Mutating a minibinder against a fibroblast growth factor

The target is a fibroblast growth factor from Coleoidea.

Target sequence: MTLEEPIPLPNDFRFNPNPNKWQPTKKLISRTGYFLCINEDGLVYSSIEHVDCNALLQFETVDTGIVTIKGVQSGRYLAFNSKGVLCGVPTKDESCSFHERMKSLYTLYKSEKYSKKKWFLAISKRGRIKNGRKSRTRKKHSQFLPIKDM

Starting binder: PIIKFVEVKSKGGREYLILVIYDPRQRKAEIYIAQLNRLLVPDLPPERASDEYVERIAERLRQ

Here is the predicted structure of the unmutated complex.
Amino acid sequence: MTLEEPIPLPNDFRFNPNPNKWQPTKKLISRTGYFLCINEDGLVYSSIEHVDCNALLQFETVDTGIVTIKGVQSGRYLAFNSKGVLCGVPTKDESCSFHERMKSLYTLYKSEKYSKKKWFLAISKRGRIKNGRKSRTRKKHSQFLPIKDM
Amino acid sequence: PIIKFVEVKSKGGREYLILVIYDPRQRKAEIYIAQLNRLLVPDLPPERASDEYVERIAERLRQ
């Protein structure tokens, strides 16, 4: 190992300004180290692989601070059902809206439809997609980082 | 893959999160600065993803 080789620092990597992206695509990684994924059957799962084909998500702003999240490959929208289970639904409706709030270095996603219940997107340390009813038991589990251009 | 989060605070009070993704199967690393939405080095050899290398990036962000 050698430290004298040039390190590609900020001025060395390509900055590609997003000149005409009509809707940004992102991956969503939890502070617990998992990418949130949605498959074609509507299963929401976690993956340690950033190259998982179902990890690419399309975010759409539907109101100030409120977004919908859709799996790009699956075409399915992220939603909580009335039992607090996170799933991918084929048609966008009010259950698909999330308050997106930045707090410090991380972002939180709280269900709009179930706002009074305070259901957040959350992935446990072991990679389990948490039921909304359990989404507040550990603060780190609901902390996410949306990442473009991976 | 091994995933590491490194938090950095600049002298101006800006905060950055460095995300390091190391794929041991391919012996490649990617380093991402989350607040800049940039992938610094998508195919970095593991020795260049060392703590010293990440700290050099962090030092430049601190300024």
């Amino acid at each position: 190992m050698t430290l004298e080789e040039p390190i590609p620092l900020p001025n060395d990597f390509r900055f590609n300004p997003n000149p005409n992206k009509w809707q940004p695509t992102k991956k969503l990684i939890s502070r617990t180290g998992y990418f949130l994924c949605i498959n074609e059957d509507g299963l929401v799962y976690s993956s340690i692989e950033h190259v998982d084909c179902n990890a690419l998500l399309q975010f759409e702003t539907v109101d100030t601070g409120i977004v919908t999240i859709k799996g790009v490959q699956s075409g399915r929208y992220l939603a909580f059902n009335s039992k607090g289970v996170l799933c991918g639904v084929p048609t966008k409706d009010e259950s698909c809206s999330f308050h997106e709030r930045m707090k410090s270095l991380y972002t939180l996603y709280k269900s709009e439809k179930y706002s009074k219940k305070k259901w957040f997107l959350a992935i446990s340390k072991r990679g389990r997609i948490k039921n909304g009813r359990k989404s507040r038991t550990r603060k780190k589990h609901s902390q996410f980082l949306p990442i473009k251009d991976m | 893959p091994i995933i590491k989060f490194v938090e950095v605070k600049s002298k101006g009070g800006r905060e950055y999160l460095i995300l390091v993704i190391y794929d041991p199967r391919q012996r490649k690393a990617e380093i991402y600065i989350a607040q800049l939405n940039r992938l610094l080095v998508p195919d970095l050899p593991p020795e260049r993803a060392s703590d010293e290398y990440v700290e050099r990036i962090a030092e430049r962000l601190r300024q």

All structures and binding effects here come from computation, not measurement, and may be mistaken.

1. What does A34L+E47V do to the starting binder, our first parent? Computed binding falls sharply. The binder's loop residue A34 rests against target L145, while its helix residue E47 has no lasting contact. The variant cannot be placed reliably on the target. Leucine may crowd a spot sized for alanine, or valine may disturb the helix; the trial cannot separate them. Both are discarded.

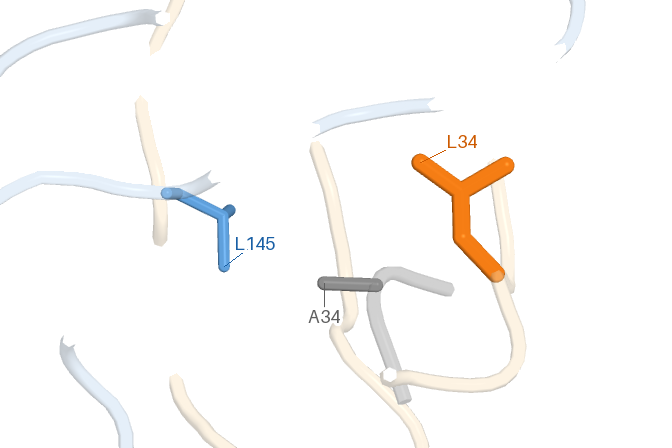
A34L beside target L145, with the variant laid onto the parent's pose, the old side chain gray, the new one orange and target residues blue. The close-ups each come from a single predicted structure, whose polar contacts are dashed; the discussion ignores those that don't recur across predictions.

2. How does F5I, in the binder's first strand, fare? It is predicted to be harmful. The parent's phenylalanine lies against target I29, R31 and Y106, and with isoleucine the binding position becomes uncertain. A shorter, branched side chain probably cannot cover the same surface, so F5 stays.

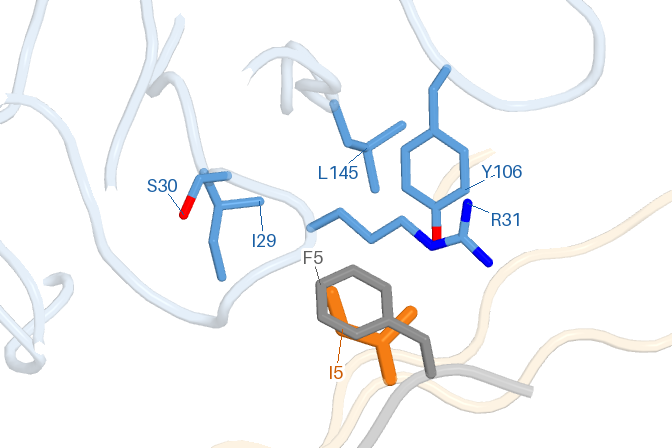
F5I with target I29, S30, R31, Y106 and L145.

3. What comes of R38I, in the fourth strand? Computed binding rises steeply, and this becomes the parent. Arginine touches target F13 and F15, isoleucine only F13, but the binder also moves. Its F5 reaches target L145 and its I21 meets target F35 and M150, while its R25 loses a salt bridge to target E49 and its N37 and R60 lose contacts too. The gain may owe more to this new hydrophobic packing than to isoleucine's own contact.

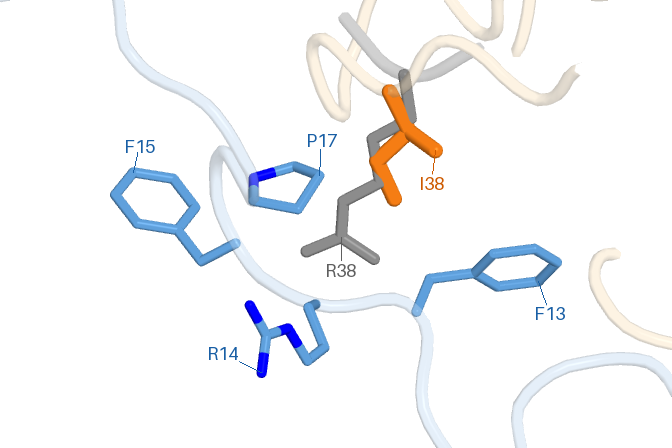
R38I with target F13, R14, F15 and P17.

4. What happens with E30W+D43R? The pair is predicted to be helpful and is carried forward. In the binder's third strand, E30 touches and hydrogen-bonds to target H50; tryptophan gives up the bond but keeps the contact. Loop position 43 has no stable contact before or after. The pose shifts, parting binder R56 from target L9. A broad ring may suit the histidine, though neither mutation can be credited alone.

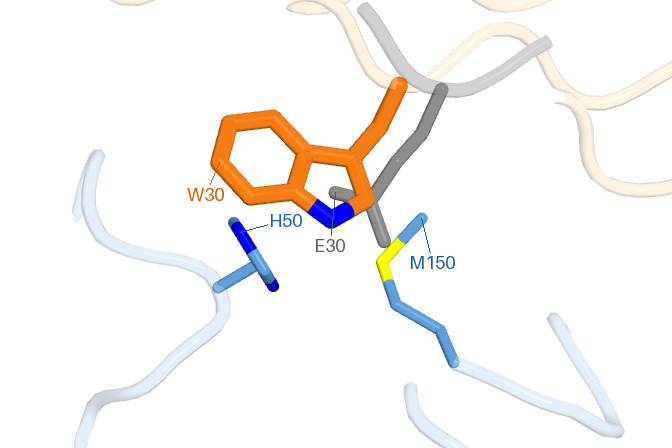
E30W with target H50 and M150.

5. How does the second strand respond to E15P? Computed binding goes down, and the parent stands. Proline touches target L105 just as glutamate does, and in a shifted pose binder I38 gains target F15. These contacts do not explain the loss. Proline lacks a backbone amide hydrogen and may unsettle the strand.

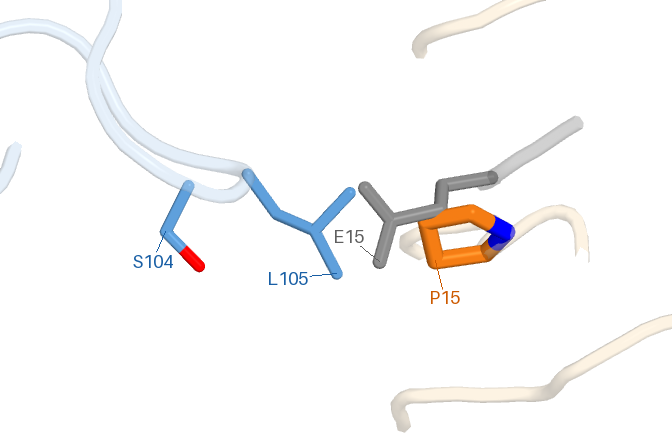
E15P with target S104 and L105.

6. What about A58V, in the binder's helix? It is predicted to be harmless, with no gain to carry forward. Neither alanine nor valine holds a contact with the target, so the extra bulk presumably has little bearing on the interface.

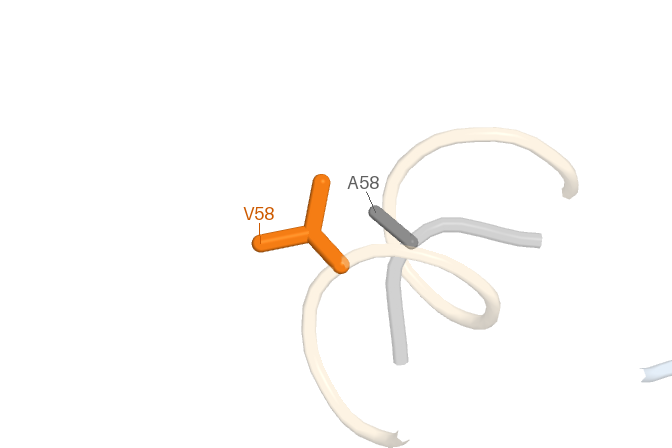
A58V, with no target residue near enough to draw.

7. Where does R60I, near the helix's end, lead? Computed binding drops, so arginine stays. R60 lies against target L9, whereas isoleucine meets target P8 and P10. The binder shifts, and its I31, L36 and I38 pick up target F13, I7 and L9, respectively. Added hydrophobic contacts thus need not help; the long arginine may support a better overall fit.

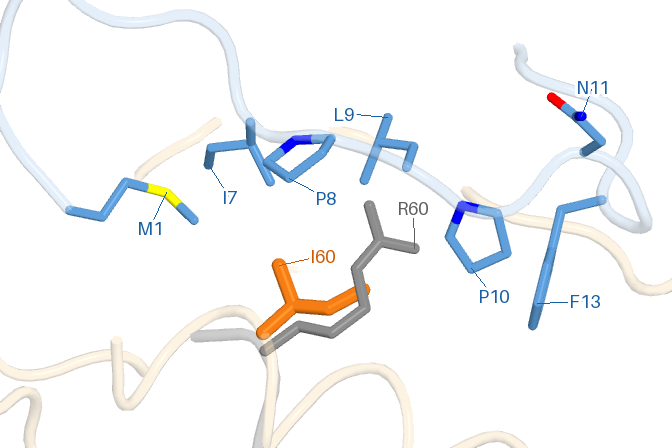
R60I with target I7, P8, L9, P10 and F13 among the residues drawn.

8. What is the effect of W30L+L40I? Computed binding holds steady, and the parent is retained. Leucine at binder position 30 keeps the contact with target H50. In the fourth strand, I40 keeps target L9 and adds F13, while binder I38 and V41 gain target F15 and R14. Position 30 may not need a ring, although the second mutation could mask a loss.

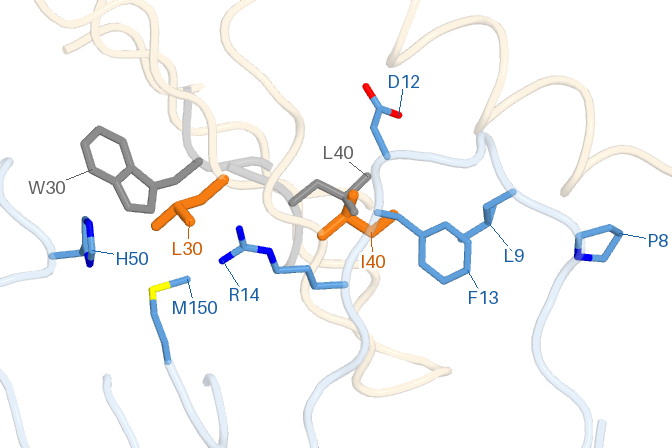
W30L+L40I with target L9, F13, R14, H50 and M150 among the residues drawn.

9. How does the helix take R56G? The mutation is predicted to be harmless, but is not kept. Binder R56 hydrogen-bonds to the backbone of target L3 and E5 and leans on I7, and glycine loses all of this. These contacts near the target's N-terminus apparently count for little, perhaps because that stretch is flexible.

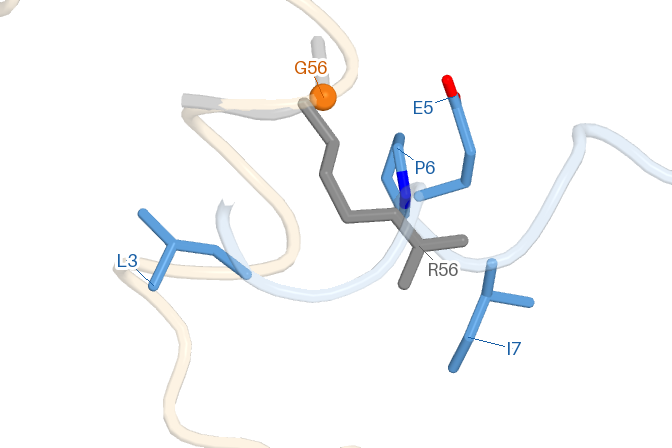
R56G with target L3, E5, P6 and I7.

10. What does P1Y do at the binder's N-terminus? It is predicted to be very harmful and is dropped. Proline nestles against target I48 and E49. Tyrosine touches E49 and H50 instead, and elsewhere binder I33 gains target F13. Compact proline may fit beside I48 in a way the large ring cannot, though the contacts hardly explain so large a loss.

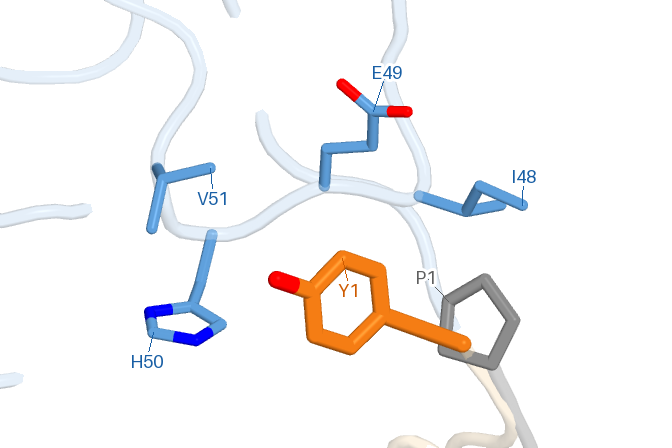
P1Y with target I48, E49, H50 and V51.

11. What follows from W30N? Computed binding plunges, so tryptophan remains. Asparagine loses target H50 and only grazes M150. As the binder moves, its F5 lets go of target I29 and S30, and its L17 of target L105. Glutamate, tryptophan and leucine all reach H50, suggesting that this contact helps seat the binder and that small, polar asparagine cannot sustain it.

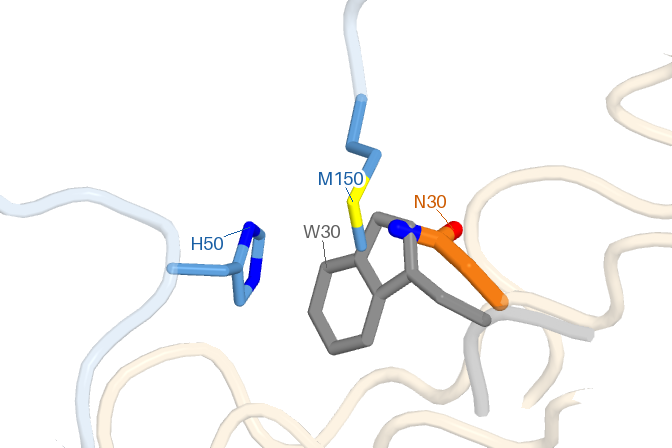
W30N with target H50 and M150.

12. How does Q63K play out at the binder's C-terminus? Computed binding is about the same, and the parent is unchanged. Neither glutamine nor lysine engages the target consistently, so the added charge seems to find no useful partner.

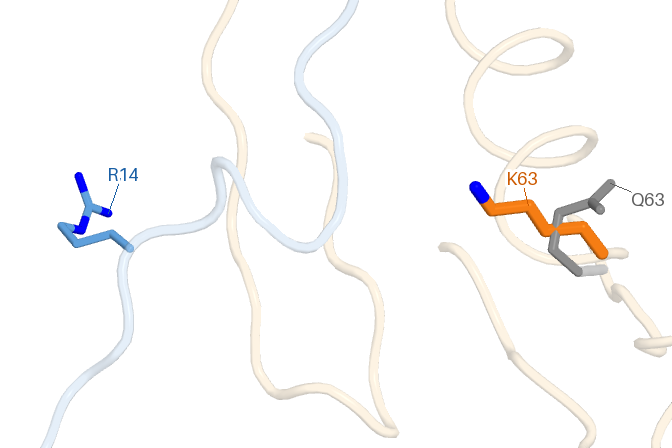
Q63K with target R14.

13. And P46S, in a binder loop? It is predicted to be helpful, giving a new parent. Neither proline nor serine makes a lasting target contact, so the contacts offer no explanation. Serine might let the loop leading into the helix settle more comfortably.

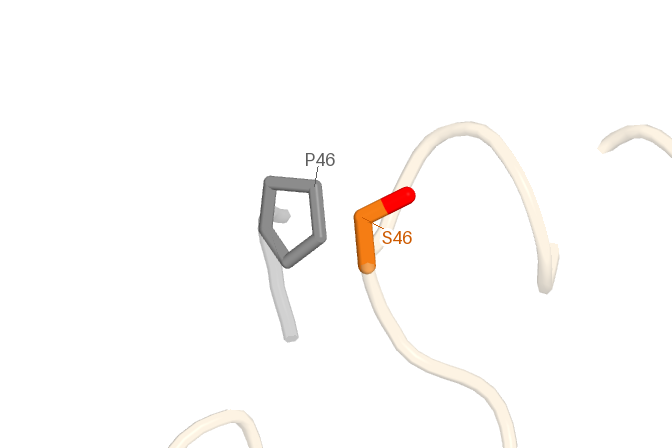
P46S, with no target residue close enough to show.

14. What does L17F do in the second strand? Computed binding goes far down, and leucine is kept. Binder L17 sits among target L105, Y106 and L145, and with phenylalanine no dependable placement emerges. The site is probably too snug for a larger, rigid ring, hydrophobic though it is.

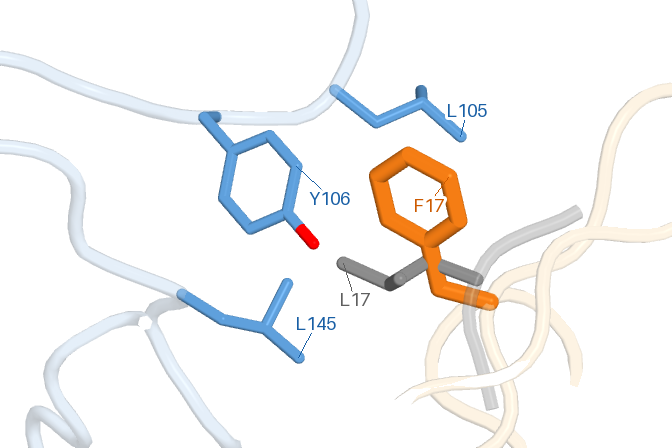
L17F with target L105, Y106 and L145.

15. How does F5Y+L44F turn out? The pair is predicted to be strongly harmful and is set aside. Like F5, the binder's new tyrosine touches target R31, Y106 and L145, but it loses I29 and trades packing against S30 for a hydrogen bond to its backbone. In a binder loop, L44 touches target I7, and F44 does not. The hydroxyl may pull the ring off its hydrophobic seat, but either mutation could be responsible.

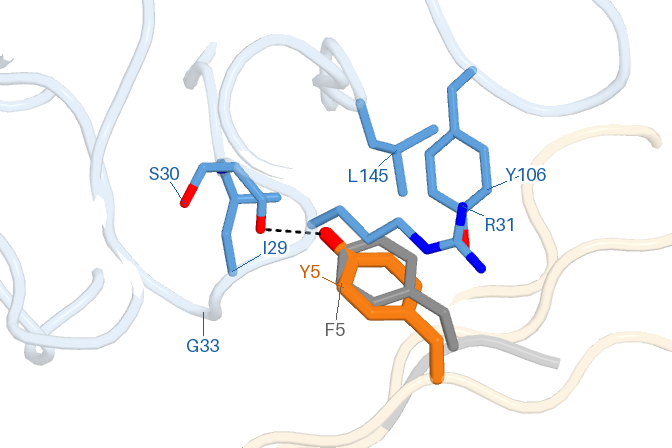
F5Y with target I29, S30, R31, G33, Y106 and L145.

16. What results from I38R+L40F, both in the fourth strand? Together they are predicted to be harmless, and the parent stays. Binder position 38 swaps contact with target F13 for a hydrogen bond to the backbone of target F15. Binder L40 only brushes target P10, while F40 lies against both P10 and F13. Since replacing this arginine brought a large computed gain earlier, phenylalanine may be compensating by covering F13, though the intervening mutations could also matter.

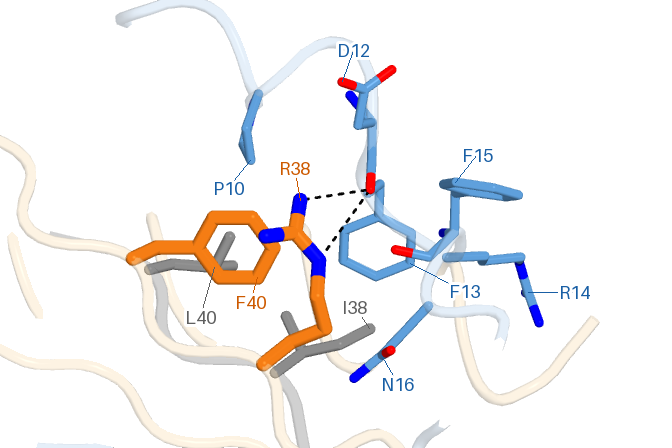
I38R+L40F with target P10, D12, F13, R14, F15 and N16.

17. What changes with I33L, in the third strand? Computed binding stays level, so the mutation is not adopted. The binder's isoleucine touches target F13, and leucine touches target L9 instead. One hydrophobic contact seems to stand in for the other.

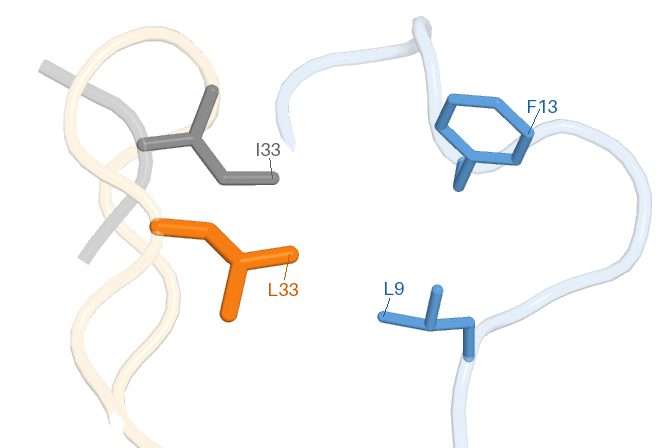
I33L with target L9 and F13.

18. What about I21K+I33L? Computed binding falls a long way, and the pair is rejected. In the binder's second strand, I21 fits against target F35, H50 and M150. Lysine exchanges that packing for a salt bridge to target E49 and a hydrogen bond to H50, while binder L33 merely skims target L9. Despite some gains elsewhere, binder P1, I3 and F5 lose target I48, G33 and S30, respectively. Because I33L alone is neutral in the predictions, lysine is the likely cause: its polar bonds apparently cannot replace the hydrophobic fit.

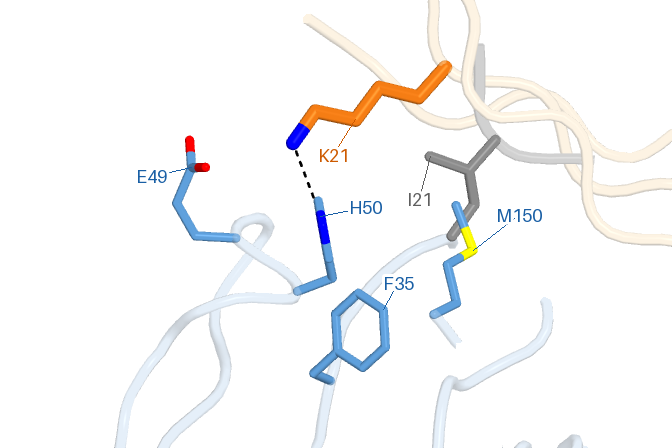
I21K with target F35, E49, H50 and M150.

19. How does I3V fare in the first strand? It is predicted to be harmless, and the parent is retained. Binder I3 touches target I29 and G33. The shorter valine keeps only G33, and binder I21 loses target H50. There seems to be some slack here, perhaps because binder F5 and L19 also cover target I29.

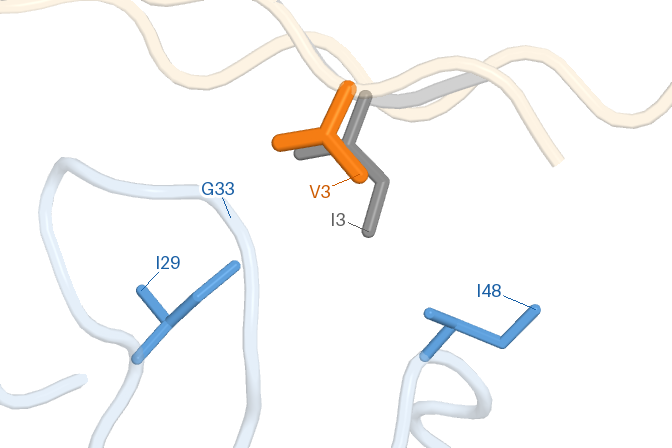
I3V with target I29, G33 and I48.

The best design overall comes from trial 13 and carries E30W+R38I+D43R+P46S. Its computed binding is far above that of the starting binder, and its interface is modelled with confidence.

Final binder: PIIKFVEVKSKGGREYLILVIYDPRQRKAWIYIAQLNILLVPRLPSERASDEYVERIAERLRQ

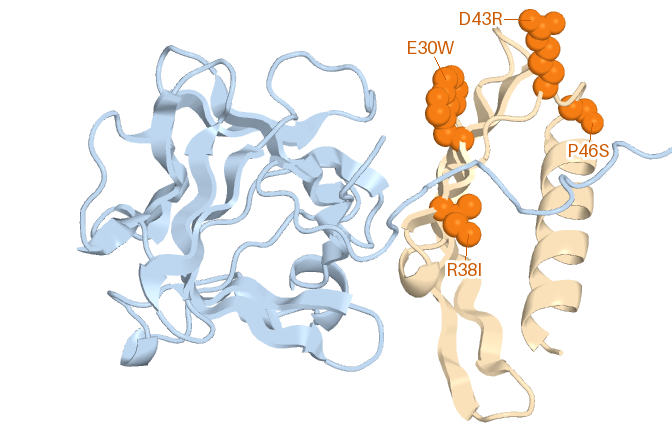
The final complex, with the target pale blue, the binder pale orange and the side chains that differ from the start as orange spheres.

For this target, the predictions favor closely fitted hydrophobic side chains on the binder's strands. Phenylalanine at binder position 5 and leucine at 17 cover the target surface formed by I29, L105, Y106 and L145. Isoleucine at binder position 21 suits target F35, H50 and M150, and position 30 needs a side chain that reaches target H50, such as tryptophan or possibly leucine. Target F13 appears to want hydrophobic cover, from binder I38 or perhaps F40. The predictions also favor binder P1 beside target I48, R60 beside target L9, and serine at 46, which has no stable target contact. Binder E7 keeps a salt bridge to target R31, but its worth is untested.

The tested mutations at binder positions 3, 33, 56, 58 and 63 leave computed binding about the same. The predictions argue against large rings at binder positions 1 and 17, isoleucine at 5 or 60, proline at 15, asparagine at 30 and lysine at 21. Leucine at 34 and tyrosine at 5 are suspect too, although each is tested only alongside another mutation.